The target was a DUF3368 domain-containing protein.

Target sequence: MTIVLNSTPLIYLAKVGLISMIEETGDDLLIPGLVFDEVVTVGKQRGDADSFIIEECIKRGTIKIEDPASKFIGFESEIHAAERDVMALAREYKCIAIIDDGIAREIGEMCNVDVHGTFYLIFQAIRRGSLSKQESVEKMSEMIRKGWRIGSEQYIKFLELIDEI

Starting minibinder sequence: FPWTDDEDLEKYFLDRLAEVEKIEDKKERKRRKRELFLELYEVFIEVDDRQGPESENYKGLYRAVMTVYKVMRQ

Predicted starting complex, target first:
């Protein structure tokens, strides 16, 4: 299965050590060049530890850099260029795009892109048995403490969903 | 696309959106709005692919898509 990642999901999964767990599924992880620039190039200039973790994933070939063959057209004022490339690539592969921005997710859904947030990846890891419920709550709390922004309603929904599985 | 040469696409889709807004069931109305927008957006994709961004059909579809999106969000 192929999954296209935006910058924010990739950064926070790396910060809490969850990238390796996603790598173990054998899924193909793709990022467009603009996401690479945001996460690795800019992140290394700031000294962000997650930038080095992500760079190592790329060196191992578990995360691949690929630009879309065609653009995600329209919405240039509503959606950043990196997010448009994520959605274009996900459309080309008919696969999941992981994007946390609500406006970008709404537009992607309207344009028939299969868009999910970081919650989806964590939830799937629990369902596969790659991550325990307790560990998932701890990792989510750590992500929030490190600056990942999530609405209280989304966080409560996550807790309810993991309690049911 | 021959039909894009002869039509006011923005008006056509806005008129259809106005009919969809009359649907009383909220869930069905939302479904029909999304279907209508996707119909327009898929034409935009095809015109982009066949004619490119410098064509007059592309420019007209771009305006129509963004107008319909903005009205739908209101």
């Amino acid at each position: 299965m192929t999954i296209v990642l935006n910058s924010t999901p990739l950064i926070y999964l790396a910060k809490v050590g969850l990238i390796s767990m996603i790598e173990e599924t054998g899924d193909d992880l793709l990022i467009p060049g603009l996401v690479f620039d945001e996460v690795v190039t800019v992140g290394k200039q700031r000294g962000d530890a997650d930038s080095f973790i992500i760079e190592e994933c790329i060196k191992r070939g578990t995360i691949k850099i690929e630009d879309p063959a065609s653009k995600f057209i329209g919405f240039e004022s509503e959606i950043h260029a990196a997010e448009r490339d994520v959605m274009a690539l996900a459309r080309e592969y008919k696969c999941i795009a992981i994007i946390d921005d609500g406006i970008a997710r709404e537009i992607g859904e309207m344009c028939n892109v299969d868009v999910h947030g970081t919650f989806y990846l964590i939830f799937q890891a629990i369902r596969r048995g790659s991550l325990s419920k307790q560990e998932s709550v701890e990792k989510m709390s750590e992500m929030i403490r490190k600056g990942w922004r999530i609405g209280s309603e989304q966080y409560i929904k996550f807790l309810e969903l993991i309690d049911e599985i | 696309f021959p039909w894009t040469d002869d039509e006011d696409l923005e008006k056509y889709f806005l008129d259809r959106l106005a009919e969809v807004e009359k649907i009383e069931d909220k869930k069905e109305r939302k479904r029909r709005k999304r279907e209508l927008f996707l119909e327009l957006y898929e034409v935009f994709i095809e015109v982009d692919d066949r004619q490119g961004p410098e064509s007059e059909n592309y420019k007209g579809l771009y305006r129509a898509v963004m107008t319909v999106y903005k009205v739908m969000r209101q």

All structures and effects on binding described here were computed rather than measured, with each outcome reflecting how a structure prediction model judged the interface.

## Variant 1: Y58M and R73Y

The double mutant Y58M/R73Y ranked far lower than the starting design. In binder helix 3, Y58 had only grazed target I73, whereas R73 had formed a salt bridge with target E106. Tyrosine cannot supply that positive charge, which suggested a cause, although the two mutations were not separated. The complex could not be modelled with confidence.

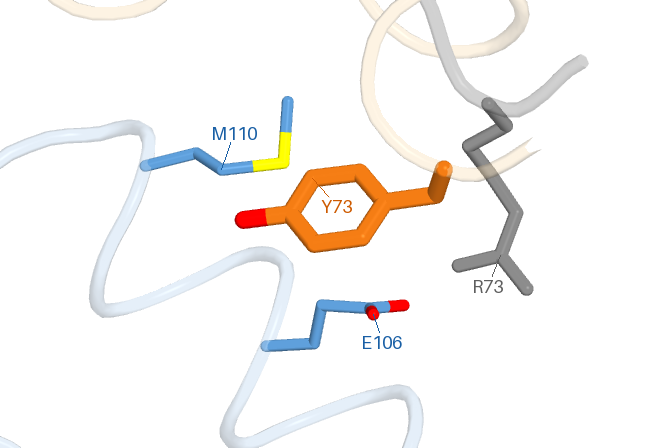
R73Y near target E106 and M110, with the old side chain in gray, the new one in orange and target residues in blue. Dashes in these pictures mark polar contacts in a single prediction; the text follows the consensus of the predictions, so the two can differ.

## Variant 2: L38M and R73L

With L38M and R73L, predicted affinity decreased sharply. L38, in binder helix 2, had rested against target C111 and N112. Methionine kept that position hydrophobic but was more flexible, while leucine at 73 removed the charge that had paired with target E106. No reliable binding mode emerged, and either change could have contributed.

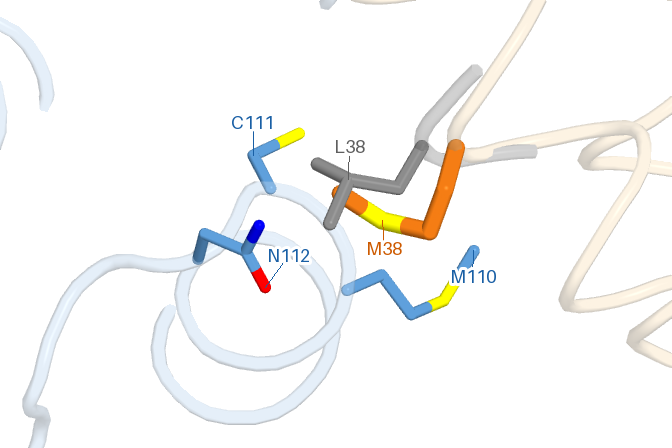
L38M beside target M110, C111 and N112.

## Variant 3: Y69V

Y69V alone greatly underperformed the parent in silico. The tyrosine had extended from binder helix 3 onto a hydrophobic patch formed by target F75, I107 and M110. The short, branched valine probably could not cover this surface, and the binder no longer had a well-defined placement.

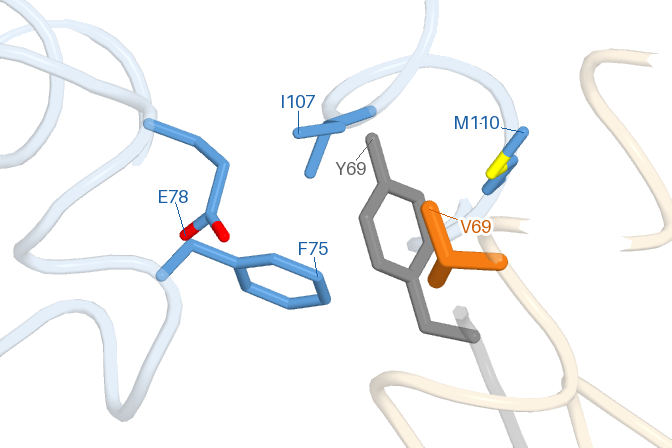
Y69V facing target F75, E78, I107 and M110.

## Variant 4: R73H

Computed binding went down steeply with R73H, and the docking became uncertain. Histidine is shorter than arginine and mostly uncharged at neutral pH, making it a poor partner for target E106. This single mutation showed that the prediction depended on R73, most likely through its salt bridge, which the tyrosine and leucine replacements had also been unable to supply.

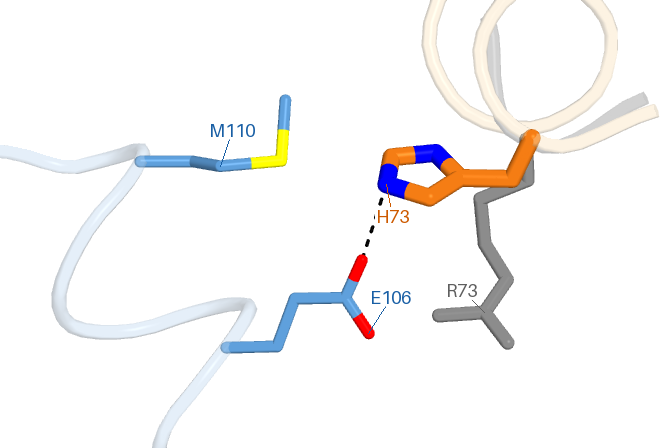
R73H alongside target E106 and M110.

## Variant 5: K33R and V68F

The K33R/V68F variant ranked higher and became the new parent. Neither position 33 in binder helix 2 nor position 68 in helix 3 contacted the target consistently, before or after mutation. Elsewhere, binder V65 gained a contact with target F75 as binder F37 lost one. The helices may have settled differently, but the contacts did not explain the gain or assign it to either mutation.

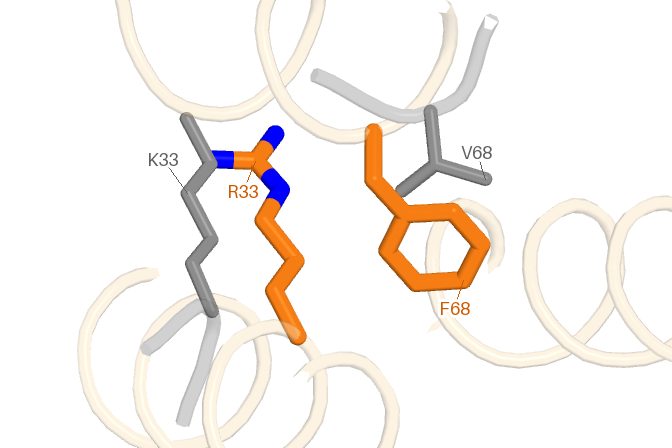
K33R and V68F, with no target residue near enough to be drawn.

## Variant 6: L38Y and D48M

Combining L38Y with D48M had a strongly negative predicted effect. In the parent, these helix 2 residues lay against target N112 and I73, respectively. Methionine would seem a reasonable neighbor for isoleucine, whereas a bulky tyrosine might have crowded the area around N112. Without a dependable model of the complex, this remained conjecture.

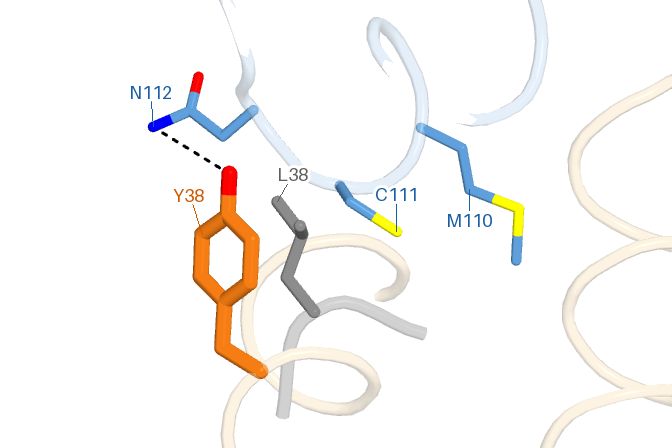
L38Y next to target M110, C111 and N112.

## Variant 7: Y62H

Predicted affinity increased with Y62H, which was carried forward. The tyrosine, in binder helix 3, had touched target G74 and E76 and hydrogen-bonded to the latter. Histidine gave up E76 but stayed against G74 and formed a hydrogen bond to its backbone; binder F44 also gained contact with G74. Glycine leaves the main chain accessible, so the smaller polar ring may have allowed a closer fit to this target loop.

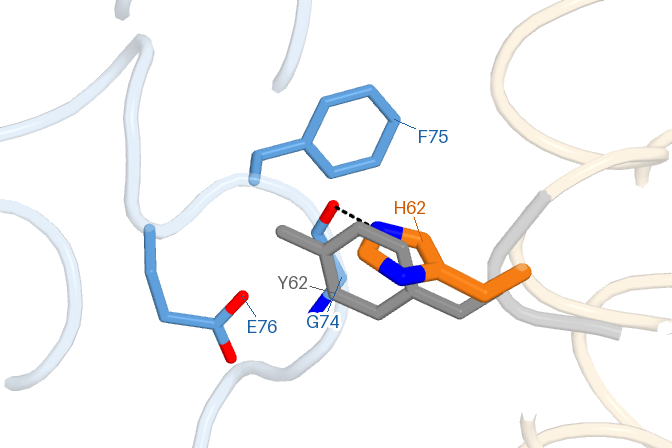
Y62H by target G74, F75 and E76.

## Variant 8: R34K and D48Y

R34K together with D48Y outperformed the parent in silico, and both mutations were retained. In binder helix 2, K34 preserved the arginine's hydrogen bonds to target N112 and the backbone of target E109. Y48 lay against target I73, as the aspartate had, and binder Y69 gained a contact with target E78. An aromatic ring plausibly suited isoleucine better than a carboxylate did, but neither mutation was tested alone.

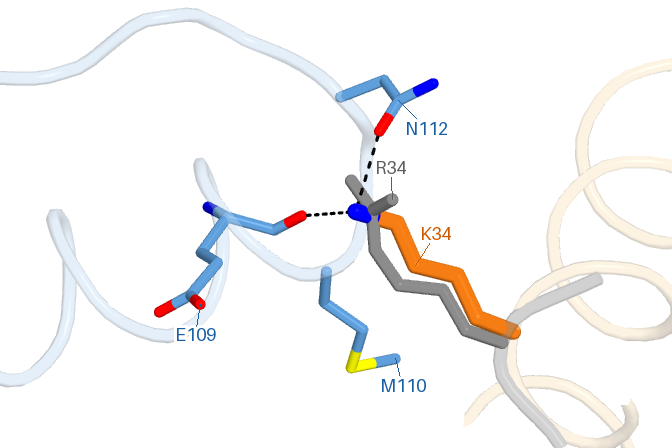
R34K near target E109, M110 and N112.

## Variant 9: F37W and Y69W

The F37W/Y69W variant ranked well below the parent. In binder helix 2, W37 kept contact with target M110 and hydrogen-bonded to its backbone, but lost target C111. W69 still covered target F75, I107 and M110, exchanging E78 for E106. Although binder Y41 gained a hydrogen bond to target R91, binder K34 lost its hydrogen bonds and L38 left C111. The larger rings may have pushed this part of helix 2 away from the target.

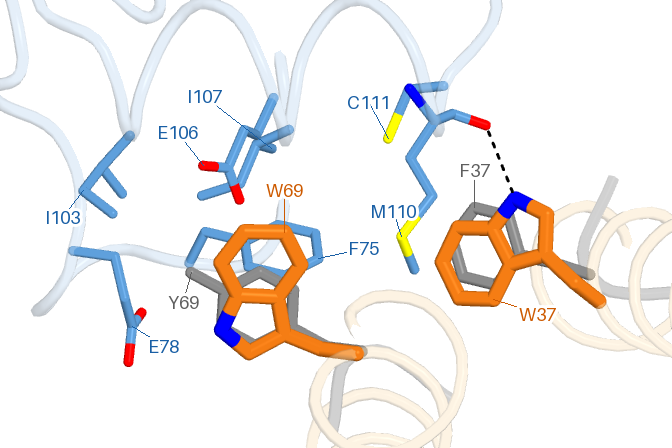
Y69W and F37W among target F75, E78, I103, E106, I107, M110 and C111.

## Variant 10: F1L

F1L left computed binding essentially unchanged and was not adopted. The residue sat in a loop at the binder's N-terminus, where neither phenylalanine nor leucine made a persistent contact with the target.

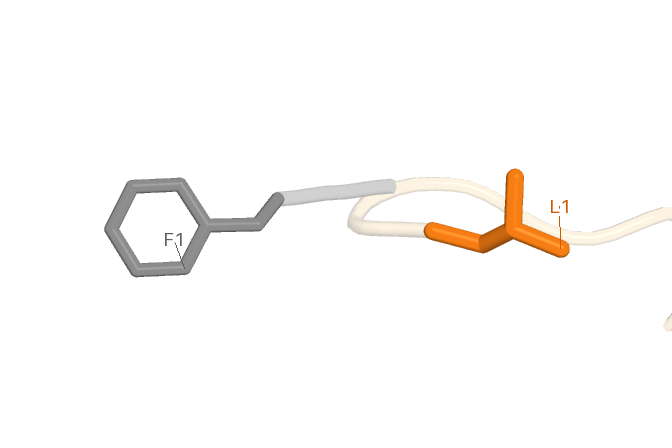
F1L, with the earlier binder overlaid on the new pose and no target residue close enough to be drawn.

## Variant 11: F68W and Y69L

Predicted affinity fell markedly with F68W and Y69L, and no convincing complex was obtained. Binder F68 had only brushed target M110, whereas Y69 had spanned target F75, E78, I107 and M110. Leucine, like valine, lacks the reach and flat face of tyrosine. That loss was the likelier cause, although the added bulk at 68 could not be excluded.

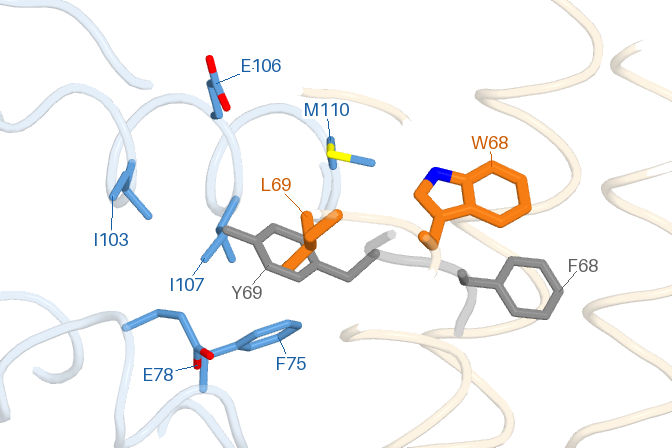
Y69L and F68W with target F75, E78, I103, E106, I107 and M110.

## Variant 12: L38I and Y41W

The pair L38I/Y41W underperformed the parent by a wide margin in silico. I38 retained target N112 but lost C111. In the same binder helix, W41 kept the tyrosine's contacts with target F75 and C111 and added F72, but lacked its hydrogen bond to the target I73 backbone. Binder Y69 also lost target E78. The extra aromatic surface apparently did not compensate for these losses.

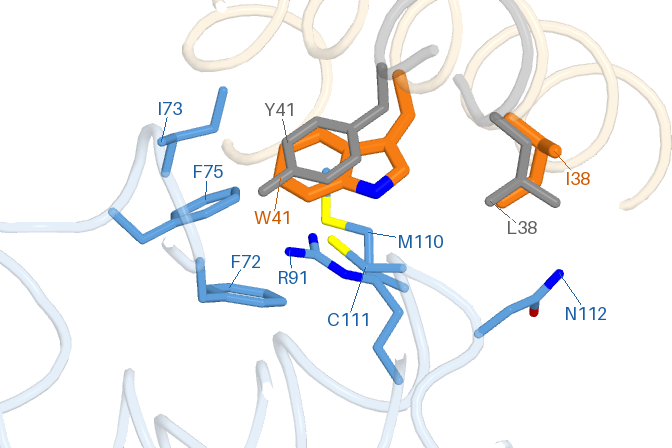
Y41W and L38I amid target F72, I73, F75, R91, M110, C111 and N112.

## Variant 13: Y41R and Y48R

Introducing Y41R and Y48R drove computed binding far down and left the binder's position unresolved. Y41 had bonded to the target I73 backbone while lying against target F75 and C111, and Y48 had covered I73. Both arginines brought charge to largely nonpolar surfaces, and R41 may also have been repelled by nearby target R91.

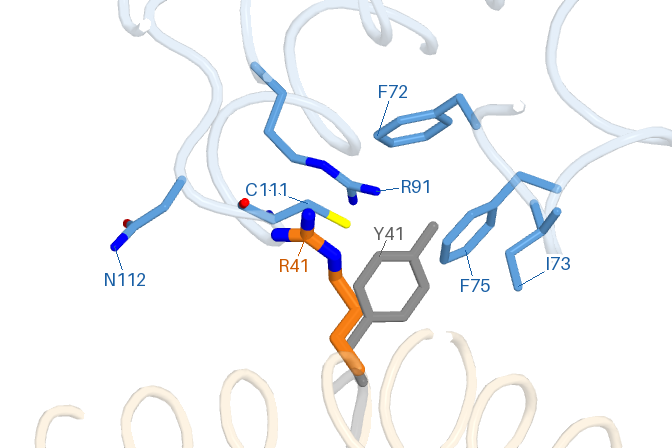
Y41R, with the variant overlaid on the earlier design's pose, near target F72, I73, F75, R91, C111 and N112.

## Variant 14: Y41I and I45L

The predicted effect of Y41I with I45L was strongly negative. L45, in binder helix 2, maintained the isoleucine's contact with target I73. By contrast, I41 made no stable target contact, forfeiting both the tyrosine's backbone hydrogen bond and its packing against target F75 and C111. Binder Y69 also lost target E78. The pattern suggested that hydrophobicity alone was insufficient at position 41.

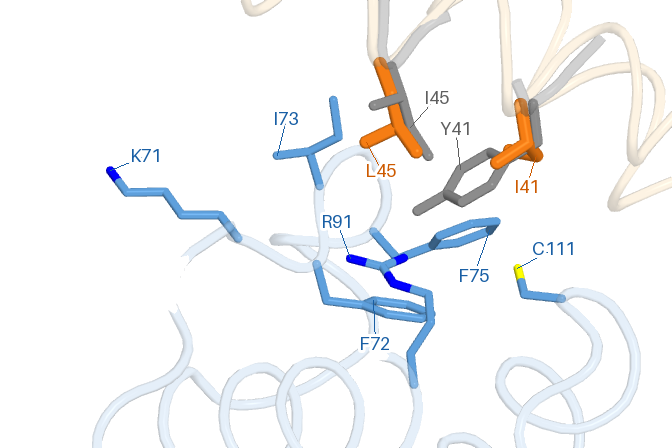
Y41I and I45L with target K71, F72, I73, F75, R91 and C111.

## Variant 15: F37M and Y69M

F37M combined with Y69M ranked much lower than the parent and yielded no trustworthy pose. Binder F37 had covered target M110 and C111, and Y69 had approached M110 from the neighboring helix. Flexible methionines probably could not reproduce the shape of these rigid rings, although their separate contributions were unknown.

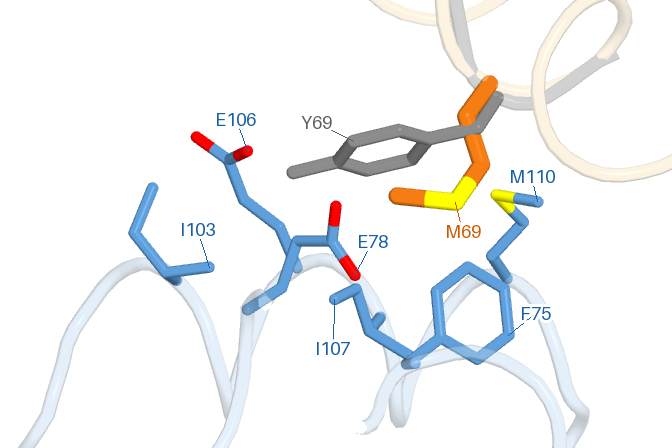
Y69M, with the variant superposed on the earlier design's pose, beside target F75, E78, I103, E106, I107 and M110.

## Variant 16: K34L and Y41Q

A large decrease in predicted affinity followed K34L and Y41Q, with no credible bound arrangement. The leucine side chain could not make the lysine's hydrogen bonds to target N112 and the E109 backbone. Glutamine could in principle donate a hydrogen bond, but offered no ring to lie against target F75 and C111. Either deficit might have been responsible.

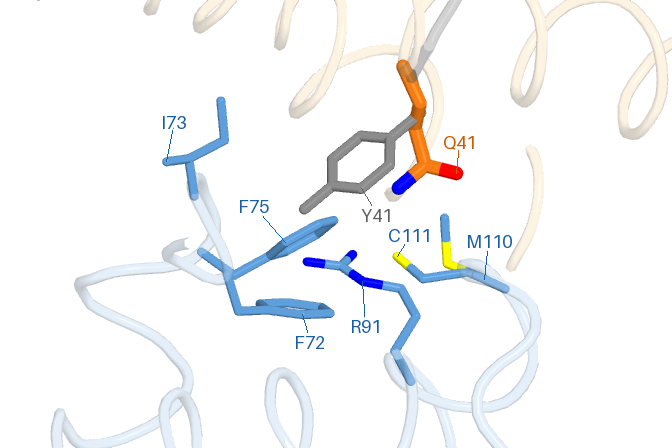
Y41Q near target F72, I73, F75, R91, M110 and C111.

## Variant 17: F37V and M72L

Computed binding went down substantially for F37V/M72L. L72, in binder helix 3, still met target M110, as the methionine had. V37 also touched M110 but no longer reached target C111; binder L38 lost C111 as well, and K34 lost its hydrogen bonds. The same losses had appeared in the variant containing W37, suggesting that phenylalanine helped seat this stretch of helix 2.

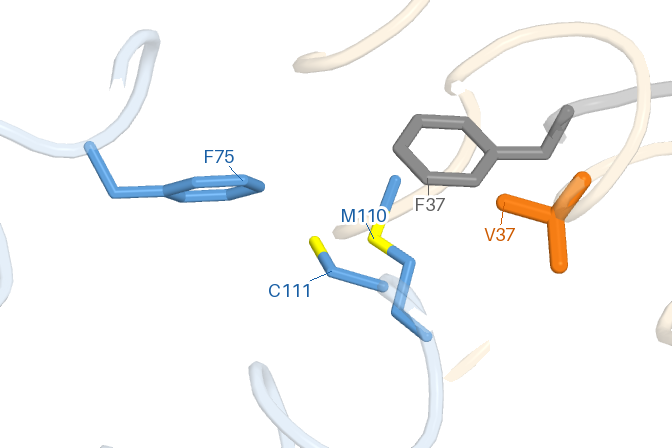
F37V facing target F75, M110 and C111.

## Variant 18: Y48L and Y69M

The Y48L/Y69M variant fell far below the parent in rank, and its binding mode was indeterminate. Leucine offered target I73 a smaller nonpolar surface than Y48 had, while methionine removed the ring that had covered target F75, I107 and M110. The latter change seemed the more probable cause, since every variant replacing Y69 had fared poorly.

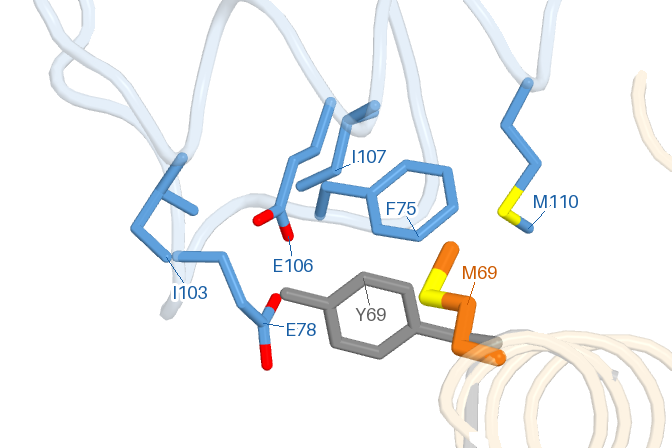
Y69M, with the variant placed on the earlier design's pose, among target F75, E78, I103, E106, I107 and M110.

## Final design and target preferences

Variant 8 was the best design overall, carrying K33R, R34K, D48Y, Y62H and V68F. It ranked far higher than the starting design, and its interface was predicted with confidence.

Final sequence: FPWTDDEDLEKYFLDRLAEVEKIEDKKERKRRRKELFLELYEVFIEVYDRQGPESENYKGLHRAVMTFYKVMRQ

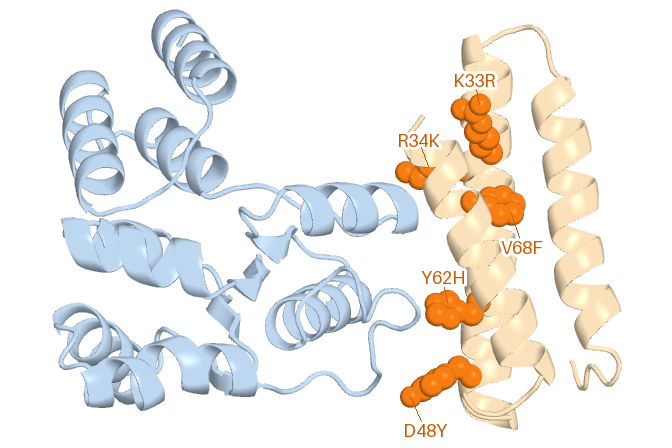
The final complex, with the target in pale blue, the binder in pale orange and side chains that differ from the start as orange spheres.

The predictions favored closely fitted aromatic residues over the target's hydrophobic surface: binder Y69 across F75, I107 and M110, and binder F37 against M110 and C111. Binder Y41 combined ring packing with a hydrogen bond to the target I73 backbone. Around these, binder L38 met target C111 and N112, V65 and M66 met F75, M72 met M110, and F44, I45 and Y48 covered I73.

At the polar contacts, the predictions favored arginine at binder position 73 for target E106, histidine at 62 for the target G74 backbone, and a long, basic hydrogen-bond donor at 34 for target N112 and the E109 backbone.

The clearest changes to avoid were shrinking Y69 and removing the charge of R73, each supported by a single mutation. Replacing F37, L38 or Y41 was also disfavored, though only in paired mutations. Extra bulk was no remedy, since variants with tryptophan at 37, 41 or 69 all ranked far lower.